Biochemist: The target is a host attachment protein from Alphaproteobacteria, possibly a single domain: MKATGGTWALVSNGVRARILRALEGGDGEEPIELVSKAESTHLRDILSDRSGRSFASDHSGRRSAMEPGSDPIRRDMQDFASDTLEMLEGHHRARDFGRLAILAEPGMLGILRQQMPAGLRPAVVLERPVNLVGLPAAELRETVRRLVMSEPLE

The starting design is a 90-residue minibinder: HSSGSKFFLLIRIKNPEKDFIILKLIRIAKEVGFEVFEPKRNRYLVRAPPDMEEKIRKYDDPEEKRMLEKFLKYIEEIKRELEEEERRRR

Modelled complex:
């Protein structure tokens, strides 16, 4: 096993991606967090509000965007997966990592597999259909290191 | 504690004509020092560096300054929500 290039992990559900960097390092580099919560409609409303309306309650407002005739939740998940993978492919081309583990809730993992760029696929050494997104940061890193680094990556 | 994380908010522009104010916000945010990446058209990854509140305070245009303040507050609120979710999952 070579440690050159380093191992990263993508821990994701359909709206959040937590990218753990340099799993071989004890302290680890800062994780990269991507969050798909800023629908342009919602942000536009916030910017228009001169009275400074309650930002704390805006979380519930995004639930009112349900649309008939299609599956906008799945489409949003597909877009997020695509954007996340493009970011990872850019890092891979820059040689920031050589190996990638993916630990994602099952529905998201399926979408990630369908949308995996050809340039990134050879780097993927592990896929697990598990949702670890909500774990606290220190616990998440330790759990992922145990799943990824204690077994041969093949 | 998430103070060391590189938190990026993904902004998807679904209607450029209706979202012109968002595009303006992203442009001035980049000028003042937000990290902004455009992985593809109508997609922006935006991060507020730690000293952003001070940089916004010094911004000249009052209307654009208010836009930047609202944007920073929005990002911080999302961070707080995620931290609360992590606490609930123990």
């Amino acid at each position: 096993m070579k440690a050159t290039g380093g191992t990263w992990a993508l821990v994701s559900n359909g709206v959040r991606a937590r990218i753990l960097r340099a799993l071989e390092g004890g302290d680890g580099e800062e994780p990269i967090e991507l969050v798909s919560k800023a629908e342009s409609t919602h942000l536009r409303d916030i910017l228009s509000d001169r009275s400074g309306r309650s930002f704390a309650s805006d979380h519930s407002g995004r639930r009112s965007a349900m649309e008939p005739g299609s599956d906008p939740i799945r489409r949003d998940m597909q877009d997020f997966a695509s954007d996340t993978l493009e970011m990872l492919e850019g890092h891979h081309r820059a040689r920031d990592f050589g190996r990638l583990a993916i630990l994602a809730e099952p529905g998201m993992l399926g979408i990630l597999r369908q949308q995996m760029p050809a340039g990134l696929r050879p780097a993927v050494v592990l896929e697990r259909p598990v949702n670890l997104v909500g774990l606290p940061a220190a616990e998440l890193r330790e759990t992922v290191r145990r799943l990824v680094m204690s077994e041969p990556l093949e | 504690h998430s103070s060391g994380s590189k938190f990026f908010l993904l902004i998807r522009i679904k209607n450029p004509e209706k979202d012109f104010i968002i595009l303006k916000l992203i442009r001035i945010a980049k000028e003042v020092g937000f990290e902004v990446f455009e992985p593809k058209r109508n997609r922006y990854l935006v991060r507020a560096p730690p000293d952003m509140e001070e940089k916004i305070r010094k911004y000249d245009d009052p209307e654009e300054k208010r836009m930047l303040e609202k944007f920073l507050k929005y990002i911080e609120e999302i961070k707080r929500e995620l931290e609360e979710e992590e606490r609930r999952r123990r």

How does it sit?

Structural biologist: Every structure and binding outcome here is computed, and none is measured. The binder's first strand pairs backbone to backbone with target P31, E33 and V35. Its first and third helices lie against the target helix bearing L43 and L47, with salt bridges scattered around the interface.

Biochemist: Binder G4 grazes target E30, and binder E86 forms salt bridges with target R16 and R18. Is G4->S with E86->M an upgrade?

Structural biologist: No, it's a predicted downgrade, with no reliable pose. Losing the acid beside two arginines is the likelier cause, though the swaps aren't separated.

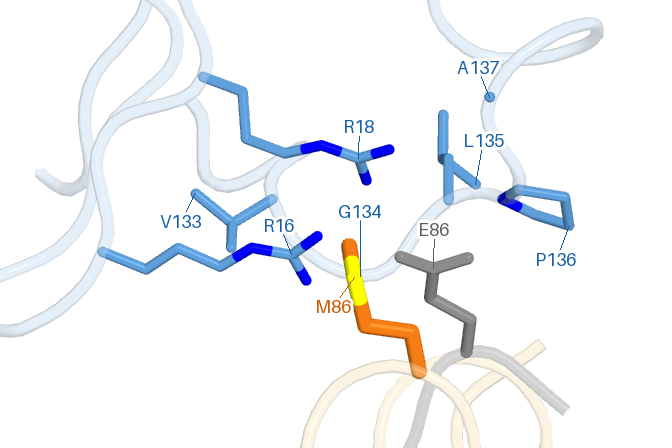
E86->M, overlaid on the earlier pose near target R16 and R18, with the old side chain gray, the new one orange and target residues blue. Only one of the repeated predictions is pictured each time, with dashes for its possible hydrogen bonds; only those that persist from model to model count as bonds in the text.

Biochemist: Binder D19 bonds to target S40 and R44, while binder Y74 nestles against target H42, L43 and I46. Which way would D19->G with Y74->R move binding?

Structural biologist: Downward, in the prediction. The placement is uncertain, but giving up both a salt bridge and aromatic packing could explain it.

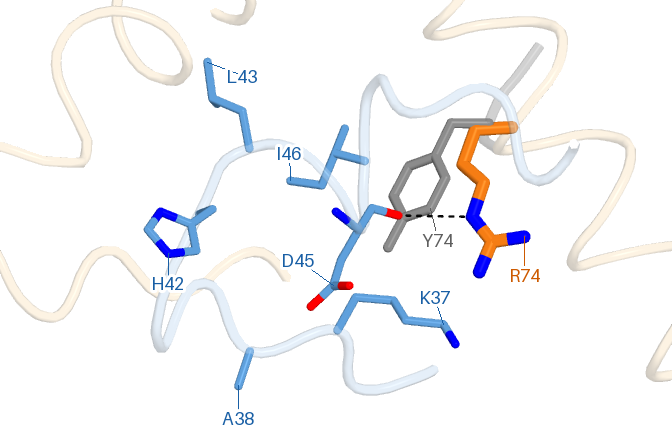
Y74->R beside target H42, L43 and I46.

Biochemist: Binder K6 lies near target R21, binder E81 pairs with target K37, and binder R89 touches target G134. Describe the variant with K6->F, E81->R, E86->L and R89->T.

Structural biologist: It's predicted to bind far more weakly than the start, and has no dependable pose. Two acids that faced positive target residues disappear, which plausibly contributes.

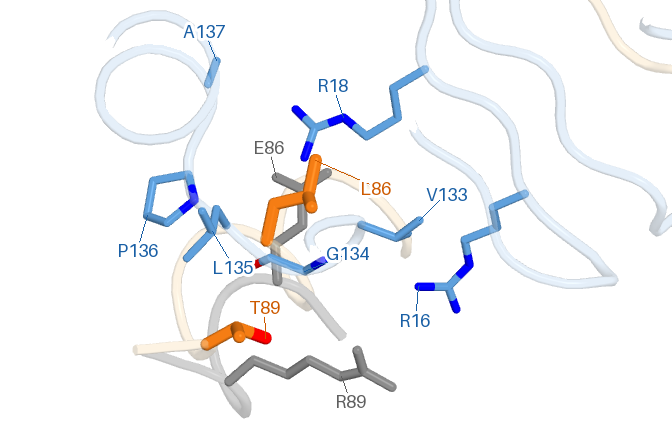
E86->L and R89->T near target R16, R18 and G134.

Biochemist: Binder I13 brushes target S40, binder E77 has no stable partner, and binder L82 rests on target R16. Are I13->L, E77->Y, E81->Q and L82->Y together an upgrade?

Structural biologist: No, a large computed downgrade. Without a trustworthy pose, I can only suspect the lost charge at 81 or crowding at 82.

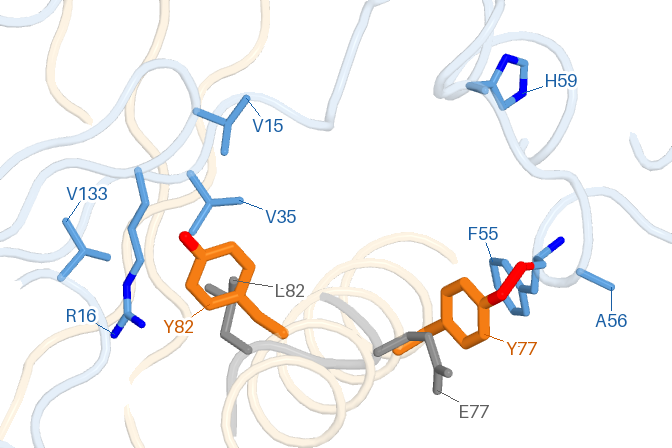
L82->Y and E77->Y, with target R16, V35 and F55.

Biochemist: Binder S5, just before the first strand, touches target E33. In what direction, if any, would S5->A move binding?

Structural biologist: Sharply upward, by prediction, making this the current lead. Alanine touches both P31 and E33 of the target, and its methyl may suit the proline ring better than a hydroxyl does. Elsewhere, binder R43 gains packing against target D79, while binder E81 loses its salt bridge. These modest shifts don't fully explain so large a gain.

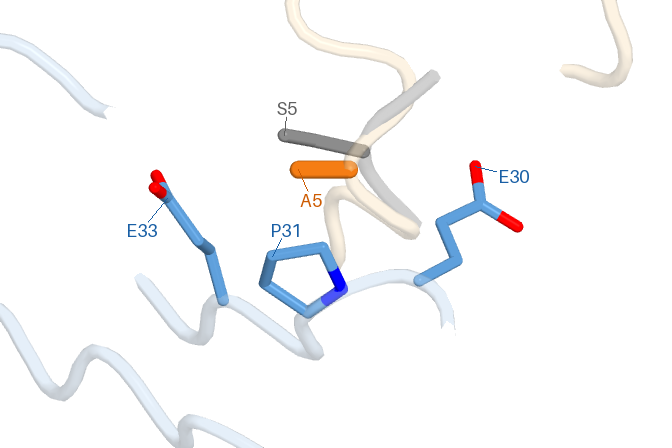
S5->A beside target E30, P31 and E33.

Biochemist: Binder F8 lies against target I32, and binder R89 now lacks a lasting contact. How does F8->Y with R89->A compare?

Structural biologist: It's expected to bind more tightly, and both swaps carry forward. Binder Y8 keeps the strand pairing and also reaches target M87, whereas A89 only skims target G134. Tyrosine's extra reach may help, but neither swap is isolated.

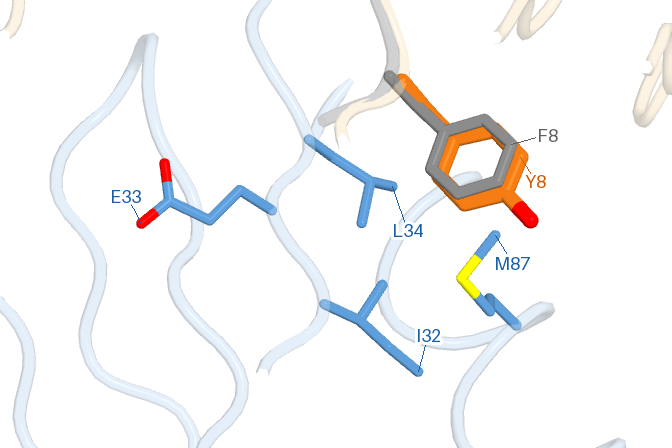
F8->Y among target I32, L34 and M87.

Biochemist: Binder F7 covers target V35, and binder L25 meets target L47. Is F7->L with L25->N an upgrade?

Structural biologist: No, it's a steep modelled downgrade. Binder L7 touches target E33 and V35, and N25 hydrogen-bonds to the backbone of target L47. That bond probably cannot repay the loss of nonpolar surface.

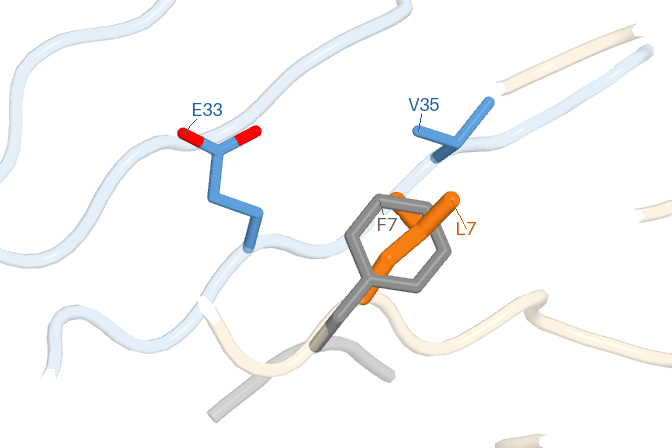
F7->L beside target E33 and V35.

Biochemist: Binder A5 touches target P31 and E33, and binder L10 contacts target S36 and F80. Where would A5->S with L10->I take binding?

Structural biologist: Downward, as computed. Binder S5 keeps the same neighbours, while I10 trades target S36 for D83. Undoing the helpful alanine could be enough, so isoleucine's effect is unclear.

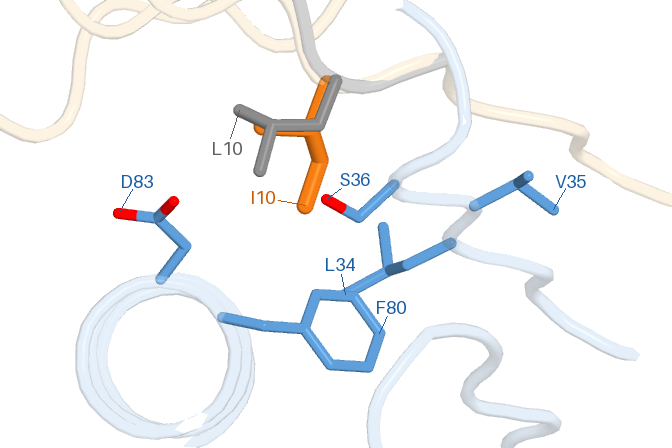
L10->I near target S36, F80 and D83.

Biochemist: Binder K70 bonds to target D49 and the I46 backbone, and binder I78 grazes target V35 and K37. Describe K70->I with I78->W.

Structural biologist: Predicted binding is far weaker than the current lead's, with no settled pose. Isoleucine cannot make lysine's polar bonds, and tryptophan may be too bulky.

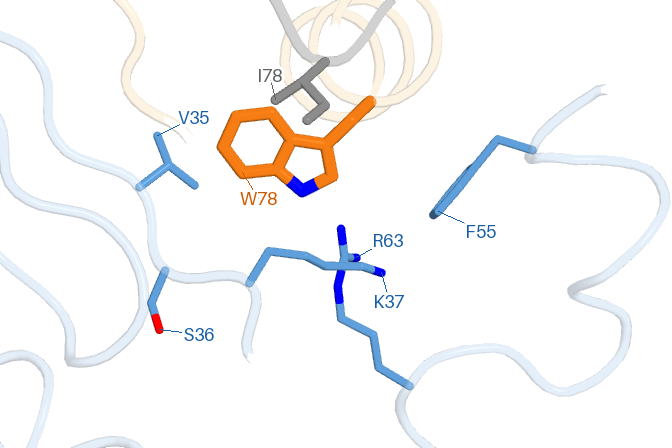
I78->W near target V35, K37 and F55.

Biochemist: Binder L9 touches target V35, and binder E86 still pairs with the two target arginines. Is L9->F with E86->K an upgrade?

Structural biologist: No, a major predicted downgrade. Binder F9 adds contact with target A38, but K86 puts positive charge beside target R16 and R18. Repulsion is a likely reason, consistent with the earlier setbacks when this acid goes.

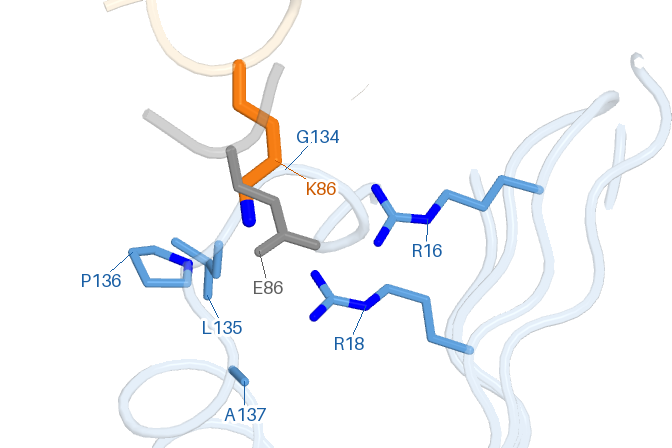
E86->K beside target R16, R18 and P136.

Biochemist: Binder S2 has no regular partner, and binder K6 lies along target E30 and I32. Which way would S2->E with K6->L move binding?

Structural biologist: Downward, in the model. Leucine keeps those contacts and E2 stays free, so local contacts don't explain it. Farther off, binder R12 loses its salt bridge to target D76, and binder K70 its hydrogen bond to target I46.

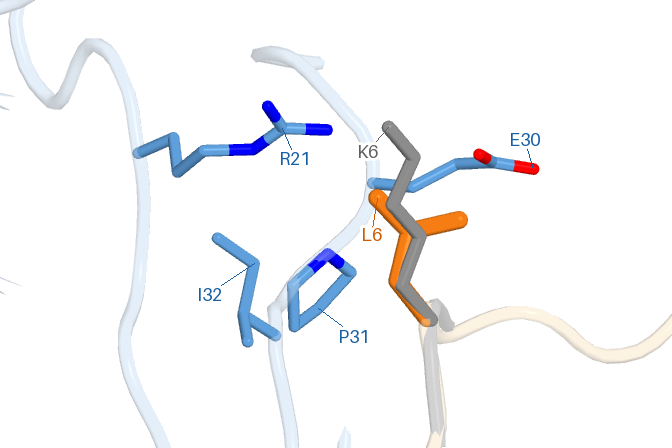
K6->L near target R21, E30 and I32.

Biochemist: Binder F7 sits on target V35, and binder K14 pairs with target D76. How does F7->H with K14->H bind?

Structural biologist: Much more weakly, by prediction, and its placement is unreliable. Histidine is more polar than phenylalanine and mostly uncharged, so it may serve neither role.

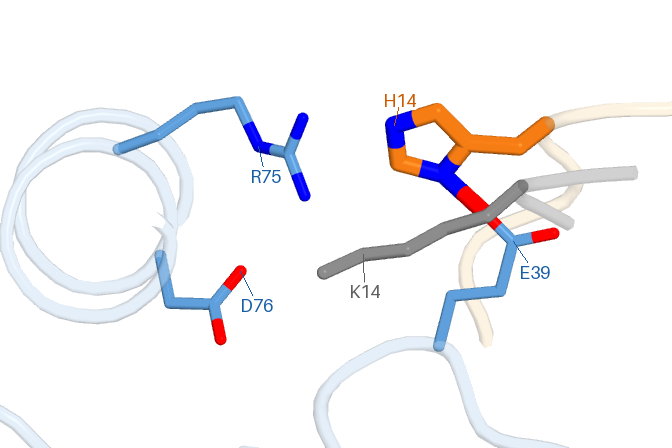
K14->H near target E39, R75 and D76.

Biochemist: Binder Y8 touches target I32 and M87, and binder L10 meets target S36 and F80. Is Y8->F with L10->F an upgrade?

Structural biologist: No, it's a large computed downgrade. Binder F8 loses target M87, while F10 extends to target D79 and D83, and binder R12 loses hydrogen bonds. A nonpolar ring against acids may be costly, though reverting position 8 could also matter.

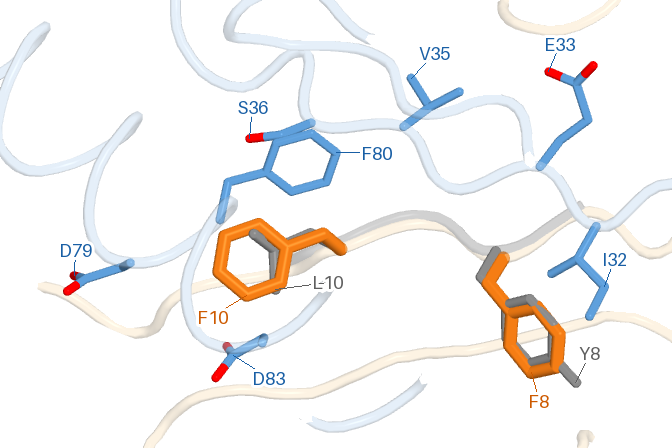
L10->F and Y8->F, with target I32, D79, F80 and D83.

Biochemist: Binder G4 just brushes target E30 and P31. In what direction, if any, would G4->N move binding?

Structural biologist: Predicted binding stays about put, so the current lead stands. Asparagine makes the same glancing contacts, suggesting this side chain contributes little.

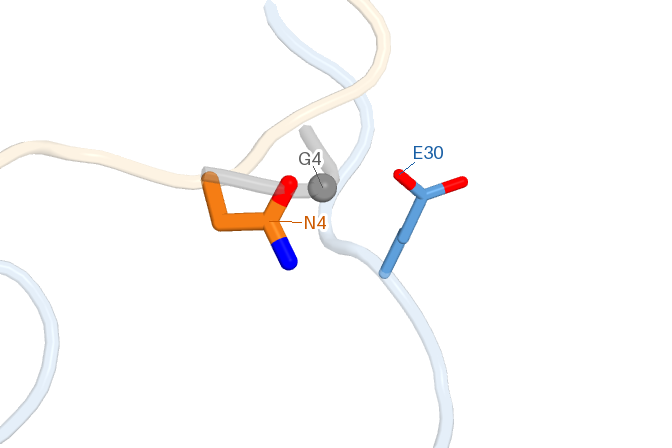
G4->N beside target E30.

Biochemist: Binder S2 remains free, and binder F71 now only skims target L43. Describe S2->A with F71->Y.

Structural biologist: It's expected to bind much as the current lead does, and isn't kept. Binder A2 is free and Y71 still skims target L43, so both swaps seem peripheral.

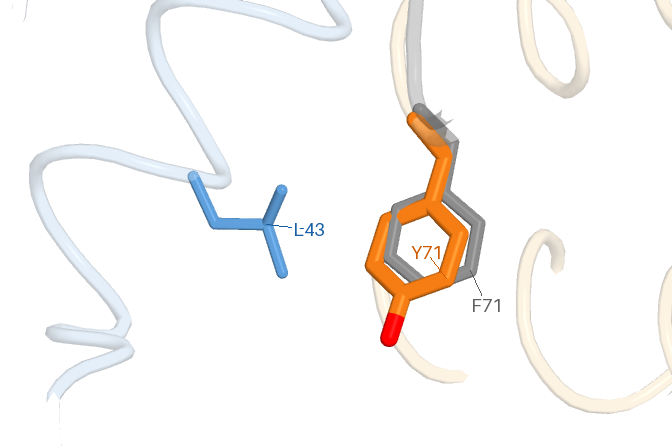
F71->Y beside target L43.

Biochemist: Binder R12 bonds to target S36 and D76. Binder Y8, I78 and E86 still meet target M87, K37 and the arginine pair, respectively. Are Y8->R, R12->K, I78->V and E86->R together an upgrade?

Structural biologist: No, a severe predicted downgrade, without a credible pose. Arginine at 86 would face like charges, although the other swaps may share the blame.

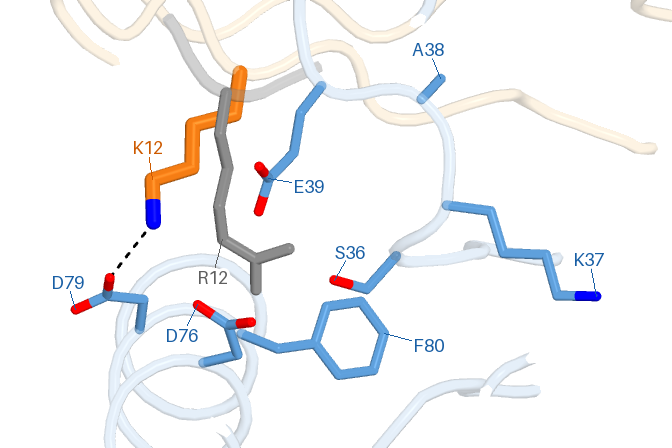
R12->K near target S36, D76 and D79.

Biochemist: Binder G4 grazes target E30, L10 touches target S36 and F80, I22 meets target S40, L43 and R44, and binder L45 rests on target L34. Where would G4->N, L10->Y, I22->K and L45->F take binding?

Structural biologist: Upward, by prediction, and all are kept. Binder Y10 hydrogen-bonds to target D83 and the D79 backbone, which phenylalanine's side chain cannot do. Binder F45 spreads across target L34, F80, D83, T84 and M87, and binder K22 forms a salt bridge with target E39. Any of these may help; G4->N alone makes little difference.

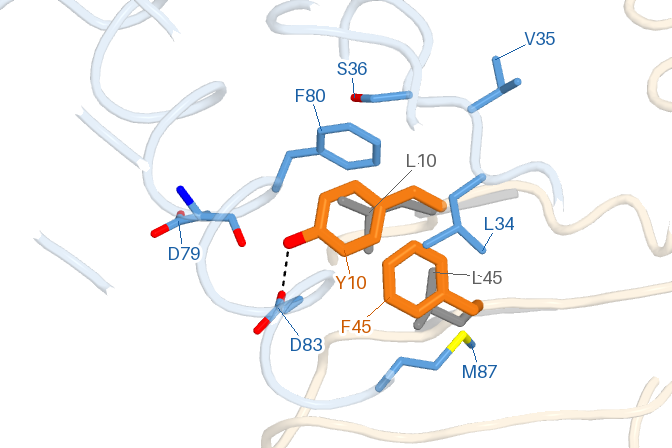
L10->Y and L45->F among target L34, D79, F80, D83 and M87.

Biochemist: Which design is best overall?

Structural biologist: That one, predicted to bind far better than the start. It carries G4->N, S5->A, F8->Y, L10->Y, I22->K, L45->F and R89->A: HSSNAKFYLYIRIKNPEKDFIKLKLIRIAKEVGFEVFEPKRNRYFVRAPPDMEEKIRKYDDPEEKRMLEKFLKYIEEIKRELEEEERRAR

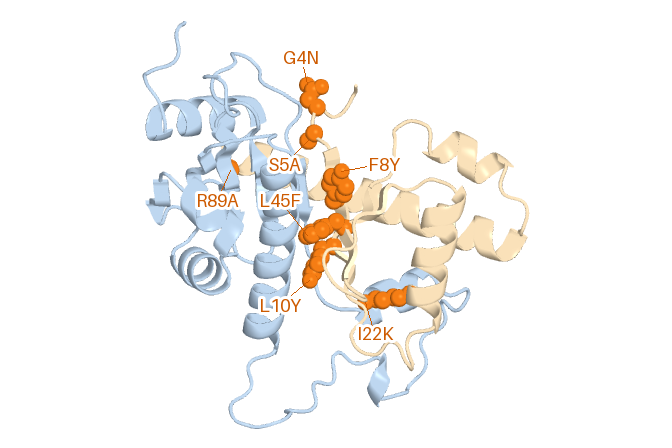
The final complex, with the target pale blue, the binder pale orange and side chains that differ from the start as orange spheres.

Biochemist: So what does this target want from a binder?

Structural biologist: The predictions favor a strand paired with target P31 through V35, with alanine at binder position 5, the only gain isolated to one swap. Combined swaps suggest phenylalanine at binder 7 and 45 for nonpolar packing, tyrosine at 8 for reach, and tyrosine at 10, where a ring meets both target F80 and acids. Binder L25 and Y74 are best kept against the target's L43 to L47 helix.

They also favor complementary charges: an acid at binder 86 facing target R16 and R18, and positive side chains at binder 12, 14, 22, 43 and 70 facing target acids. Variants that remove the acid at 86, strip other salt-bridging side chains or put polar residues at binder 7 and 25 fare worse, so those are the changes to avoid, bearing in mind that each comes with other swaps.